Researcher: The target is the addiction module toxin RelE from the Parcubacteria group.

Target sequence: MSQEQKYTLVVPPEFEAILKKLKRKKPGILALLVKKIDKVVNSPILGKPLRNTLRNYRRVHIDPFVLIYEIHLMEVRLIDFDHHDKIYKKYKFN

Starting nanobody, with both chains numbered sequentially: EVQLLESGGGEVQPGGSLRLSCAASGFLIIIFAMSWYRQAPGKQREWVSVINTRGNTEYAESVKGRFTISRDNAKNTLYLQMSSLRAEDTAVYYCAKLRGMSPGAPPDYWGQGTLVTVKP

The two are predicted to dock like this:
Amino acid sequence: MSQEQKYTLVVPPEFEAILKKLKRKKPGILALLVKKIDKVVNSPILGKPLRNTLRNYRRVHIDPFVLIYEIHLMEVRLIDFDHHDKIYKKYKFN
Amino acid sequence: EVQLLESGGGEVQPGGSLRLSCAASGFLIIIFAMSWYRQAPGKQREWVSVINTRGNTEYAESVKGRFTISRDNAKNTLYLQMSSLRAEDTAVYYCAKLRGMSPGAPPDYWGQGTLVTVKP
Repeated sequence: MSQEQKYTLVVPPEFEAILKKLKRKKPGILALLVKKIDKVVNSPILGKPLRNTLRNYRRVHIDPFVLIYEIHLMEVRLIDFDHHDKIYKKYKFN
Repeated sequence: EVQLLESGGGEVQPGGSLRLSCAASGFLIIIFAMSWYRQAPGKQREWVSVINTRGNTEYAESVKGRFTISRDNAKNTLYLQMSSLRAEDTAVYYCAKLRGMSPGAPPDYWGQGTLVTVKP
């Protein structure tokens, strides 16, 4: 058993809405997303940073979807999850 | 709004069984570790059991082998199956949401509790 919790998980209301929609419409994707979030919380530098942003955002892929999260202090904050086409447009990857 | 609502408490004879339920709303239990605590009259609240997001479980030594924590992610509900109950198990039982996915994460939300009374 792990006795050490390095990062706390923050799930803002906007992301809770995404999770609830996935539970209803794409429960298989929800299961994959939860597994990925677990890995991220245990090693937040796992995701690739988003360049040219004012925030410490990172991305990980669950093809064809992308999870965006922020590392802030000792928190992993879930930001967005959507199809890569929408995520690339919204966050303007370099 | 995060809410946790316990039910299933009641009176039972020694050696009996009860199943406690905790209906969660305002968050999905699949993404957080969840725990049961209890508080006997005149005592501090004590940890009973935890289930993490991977389904791994841990128990306080005093309940190991007699209590089983589980959850139904579709119903967003946490359970505690209690068997071989003893007078010392008499307490108000609380459901707790932990801040993270690990069993070591601190609790941040509690239910109102459900009373379990094991008659002498």

Modeller: Every structure and binding effect here is a computed prediction, not a measurement.

Researcher: Does R99K, in the binder's CDR3, cost us anything in binding?

Modeller: No, it gains predicted binding. Arg99 only grazes the target's Leu9, whereas Lys99 rests against the target's Thr8 and forms a backbone-to-backbone hydrogen bond with Leu9. Both side chains are positive, so the gain may reflect how lysine's smaller tip fits beside this strand. R99K enters the baseline.

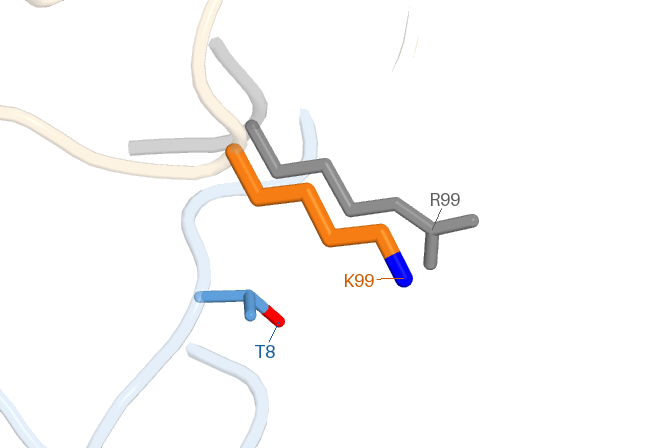
R99K beside the target's Thr8, with the old side chain gray, the new one orange and target residues blue. Only one of the repeated predictions is pictured each time, with dashes for its possible hydrogen bonds; the text follows the consensus of the predictions, so the two can differ.

Researcher: Does S102E, further along CDR3, weaken or strengthen binding?

Modeller: It weakens it in the prediction. Ser102 contacts the target's Gln5 and shares a backbone hydrogen bond with it. Glu102 gives that up and sits close to the target's Asp38, where the negative charges probably repel. The baseline keeps serine.

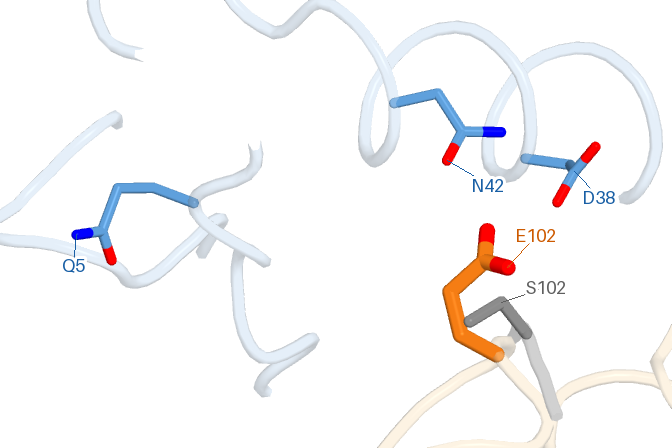
S102E with the target's Gln5, Asp38 and Asn42.

Researcher: In your opinion, does K99F push affinity up or down?

Modeller: Predicted affinity goes down sharply. Lys99 lies along the target's Thr8 and Leu9, but with phenylalanine the binder has no reliable placement, so there are no new contacts to read. A rigid ring may suit this strand less than a flexible, charged chain. Lys99 stays.

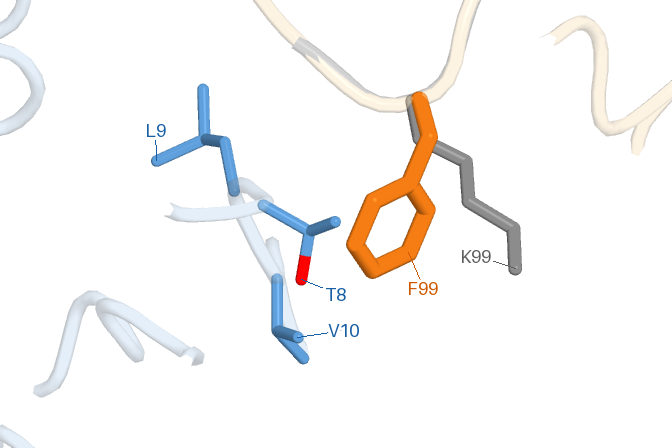
K99F laid onto the baseline pose, with the target's Thr8, Leu9 and Val10.

Researcher: I30R in CDR1: good idea or bad idea for binding?

Modeller: Bad idea, as modelled; binding drops steeply. Ile30 makes a hydrophobic contact with Val34 on a target helix, and the arginine variant's position is uncertain. Bringing a charge onto that nonpolar surface is plausibly costly. We keep Ile30.

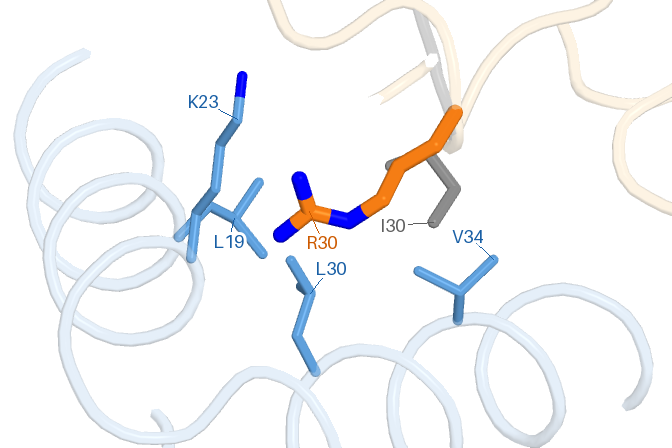
I30R laid onto the baseline pose, with the target's Leu19, Lys23, Leu30 and Val34.

Researcher: Does S102H cost us any binding?

Modeller: No, computed binding improves. Serine's contacts with the target's Gln5 give way to histidine leaning on the target's Lys6. The largely neutral ring probably offers that loop a useful surface without the repulsion suspected for glutamate. The baseline becomes R99K+S102H.

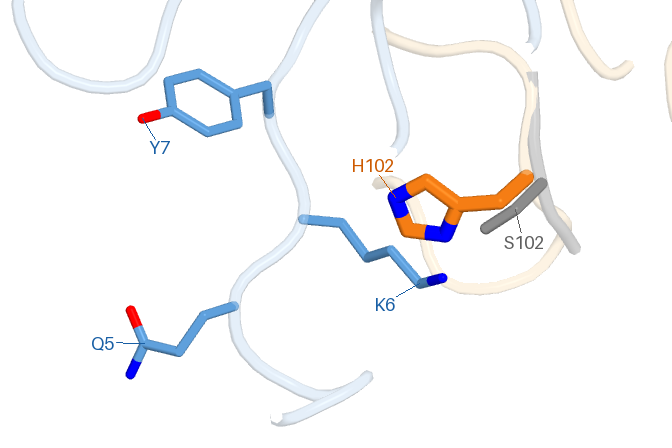
S102H with the target's Gln5, Lys6 and Tyr7.

Researcher: With His102 in place, does the reversal K99R weaken or strengthen binding?

Modeller: It weakens predicted binding. This time arginine retains lysine's contact with the target's Thr8 and the backbone bond to Leu9, and even adds a salt bridge to the target's Glu75. The contacts don't explain the loss, but lysine comes out ahead in both backgrounds, and it stays.

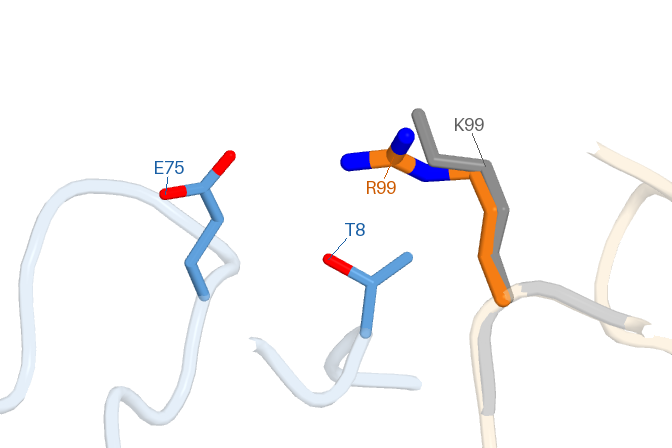
K99R with the target's Thr8 and Glu75.

Researcher: Which way would you say K99Y moves affinity, up or down?

Modeller: Far down, by the prediction. Lysine's hold on the target's Thr8 and Leu9 is replaced by no dependable arrangement. Tyrosine fares like phenylalanine despite its hydroxyl, which suggests that added polarity doesn't make an aromatic ring acceptable here. The baseline is unchanged.

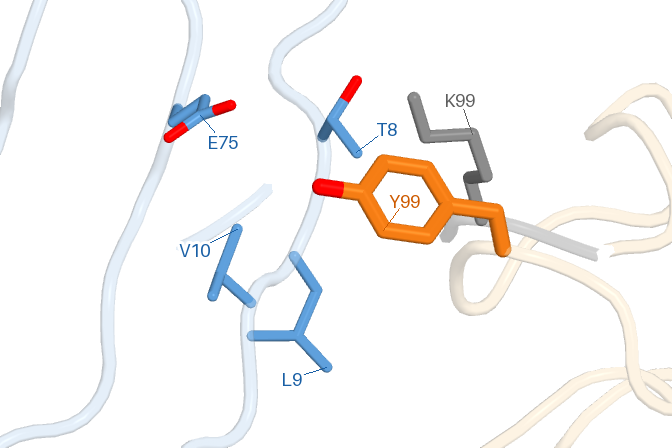
K99Y with the target's Thr8, Leu9, Val10 and Glu75.

Researcher: And F32V in CDR1, good or bad idea?

Modeller: Bad idea; expected binding falls a long way. Phe32 covers the target's Leu9 and Val11, and with valine the complex can't be modelled with confidence. Valine is hydrophobic too, but probably too short to span that patch. Phe32 remains.

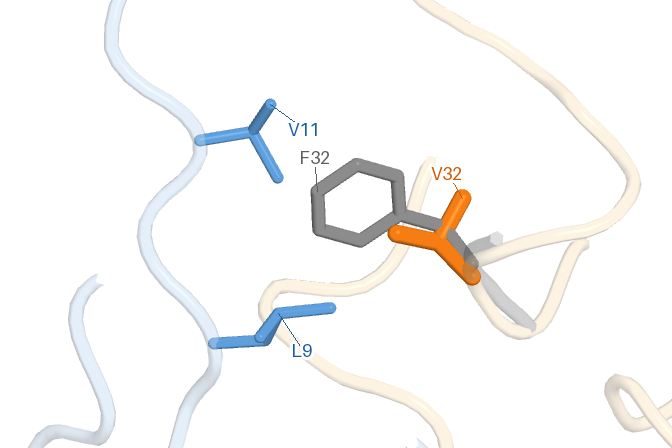
F32V laid onto the baseline pose, with the target's Leu9 and Val11.

Researcher: Does the neighbouring mutation I31M cost us anything?

Modeller: Yes, a great deal of predicted binding is lost. In the baseline, Ile31 nestles against the target's Leu9 and Leu19, between strand and helix. The methionine variant has no well-defined pose. Since both residues are nonpolar, isoleucine's compact, branched shape may be what matters. We keep it.

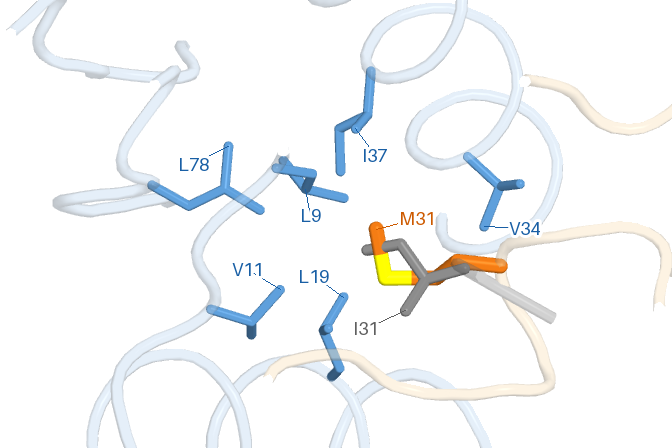
I31M among the target's Leu9, Val11, Leu19, Val34, Ile37 and Leu78.

Researcher: Does M101F, in CDR3, weaken or strengthen binding?

Modeller: It greatly weakens modelled binding. Met101 fits between the target's Leu9 and the helix residues Ile37, Asp38 and Val41. With phenylalanine, the docking becomes uncertain. Methionine can presumably bend into a space that a broad, stiff ring can't follow. Met101 stays.

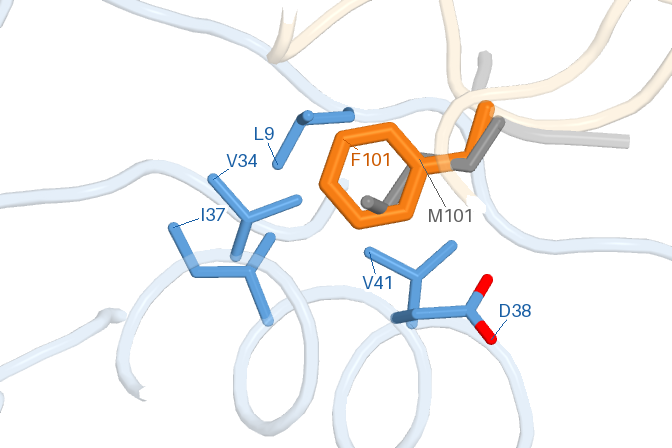
M101F with the target's Leu9, Val34, Ile37, Asp38 and Val41.

Researcher: What is your view of L28F in CDR1: affinity up or down?

Modeller: Down, as computed. Leu28 lies against Leu19 and Lys23 on a target helix and has a backbone hydrogen bond with its Glu16. Phe28 spreads over Glu16, Leu19, Lys20 and Lys23 but lacks that bond. The ring may sit less comfortably even though it touches more of the helix. We retain leucine.

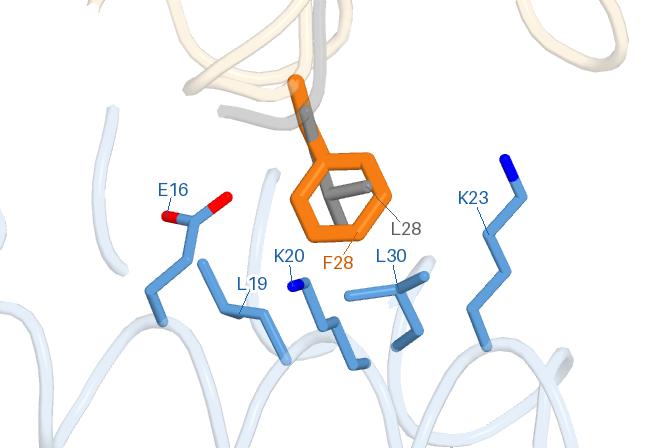
L28F with the target's Glu16, Leu19, Lys20, Lys23 and Leu30.

Researcher: I30W: good idea or bad for binding?

Modeller: Bad idea; predicted binding drops. Ile30 touches the target's Val34, whereas Trp30 meets its Leu19 and Lys23, and the binder shifts. The binder's Leu28 leaves those residues for the target's Glu16 and Lys20, while the binder's Ile31 trades the target's Leu9 for Val11. The bulky ring seems to push its neighbours out of their better positions. The baseline stands.

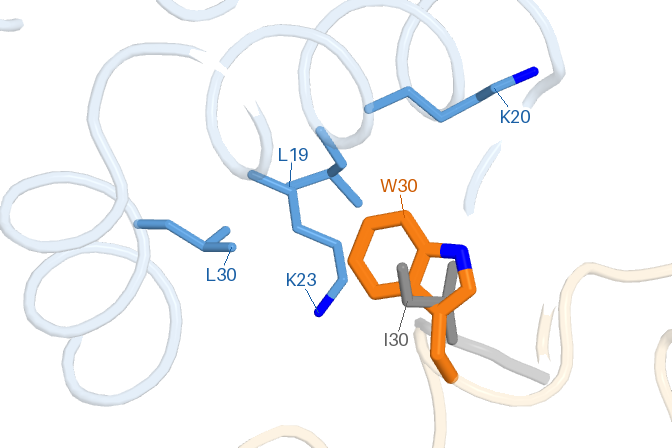
I30W with the earlier binder laid onto the new pose, beside the target's Leu19, Lys20, Lys23 and Leu30.

Researcher: Does A105M, in CDR3, cost any binding?

Modeller: No, this step gains predicted binding. Ala105 has no consistent contact with the target, while Met105 reaches the target's Lys6 and Thr8. The longer chain probably benefits from lying against the nonpolar parts of those polar residues. The baseline is now R99K+S102H+A105M.

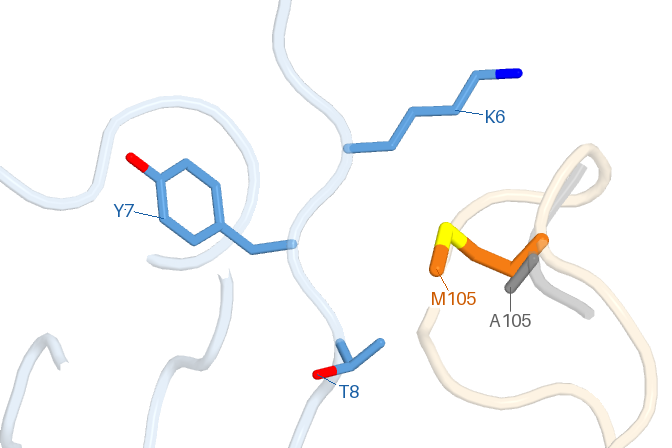
A105M with the target's Lys6, Tyr7 and Thr8.

Researcher: Does M105S then weaken or strengthen it?

Modeller: It weakens computed binding severely. Methionine's contacts with the target's Lys6 and Thr8 vanish, and serine finds no lasting partner. Like alanine, it appears too short to bridge the gap. Met105 is carried forward.

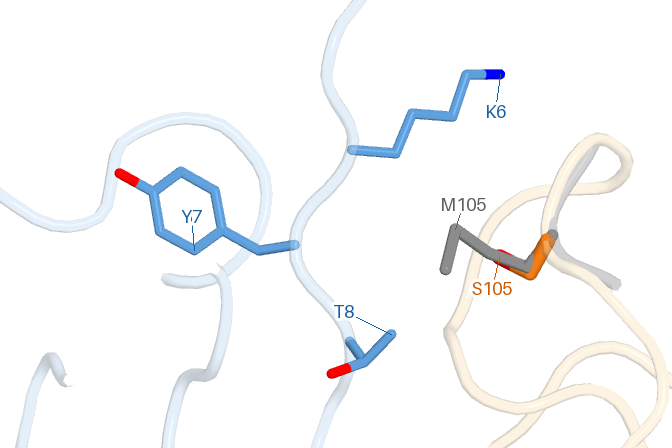
M105S with the target's Lys6, Tyr7 and Thr8.

Researcher: Do you expect L28W to push affinity up or down?

Modeller: Down, and the predicted fall is large. Leu28 sits against the target's Leu19 and Lys23, but the tryptophan variant yields no trustworthy pose. Together with phenylalanine's milder loss, this suggests the site grows less tolerant as the ring gets bigger. Leu28 stays.

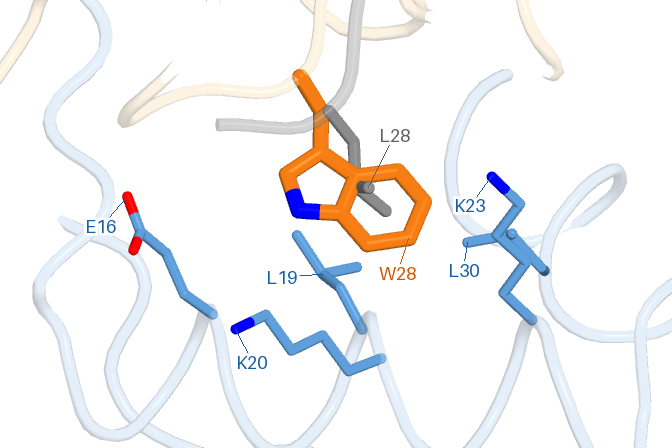
L28W with the target's Glu16, Leu19, Lys20, Lys23 and Leu30.

Researcher: G100L in CDR3: good idea or bad idea?

Modeller: Bad idea in the model, where binding drops heavily. Gly100 only brushes the target's Tyr7 and Leu9, yet leucine leaves the binder's placement unresolved. There may be no room for a side chain, or the loop may need glycine's backbone freedom. We keep glycine.

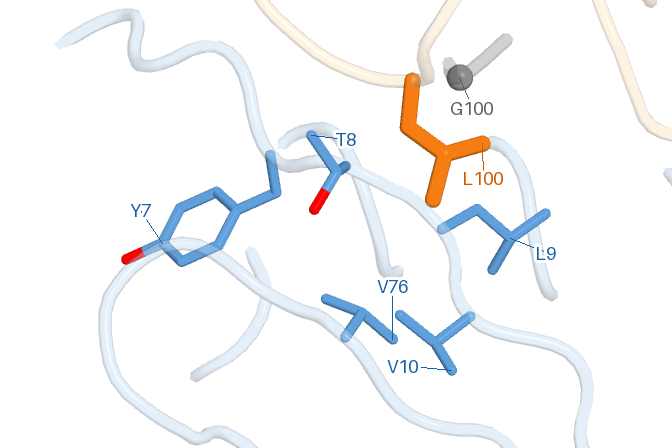
G100L laid onto the baseline pose, with the target's Tyr7, Thr8, Leu9, Val10 and Val76.

Researcher: Which design comes out best overall?

Modeller: R99K+S102H+A105M. It is predicted to bind far better than the starting nanobody, with moderate confidence in its modelled interface.

Its sequence is: EVQLLESGGGEVQPGGSLRLSCAASGFLIIIFAMSWYRQAPGKQREWVSVINTRGNTEYAESVKGRFTISRDNAKNTLYLQMSSLRAEDTAVYYCAKLKGMHPGMPPDYWGQGTLVTVKP

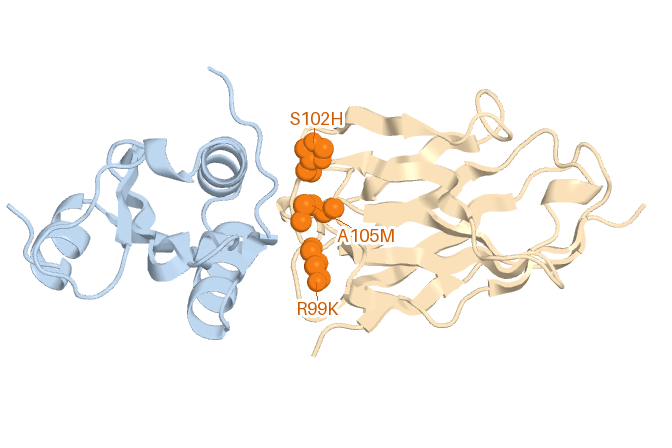
The final complex, with the target pale blue, the binder pale orange and the side chains of R99K+S102H+A105M as orange spheres.

Researcher: So what does this target want from a binder?

Modeller: The predictions favor closely fitted hydrophobic side chains across its strand and helices. In CDR1, that means a medium-sized aliphatic Leu28 against the target's Leu19 and Lys23, a branched Ile30 on its Val34, a branched Ile31 on its Leu9, Val11 and Val34, and an aromatic Phe32 over its Leu9 and Val11. From CDR3, a flexible Met101 reaches the target's Leu9, Ile37, Asp38 and Val41.

Along the target's N-terminal stretch, they favor Lys99 beside its Thr8 and Leu9, His102 against its Lys6, and a long, nonpolar Met105 over its Lys6 and Thr8, with glycine kept at binder position 100. The binder's Arg54 also forms a salt bridge with the target's Asp38, and framework residues Asn73 and Ala74 make backbone hydrogen bonds to the target's Lys23, though no step tests their importance.

On the binder, the predictions argue against aromatic rings at 28, 30, 99 and 101, arginine at 30 or 99, a negative charge at 102, bulk at 100 and short side chains at 32 or 105. Even methionine for Ile31 is disfavored, so shape appears to matter alongside hydrophobicity. The predicted gains all come from CDR3 mutations around the hydrophobic core, with the core's own residues left in place.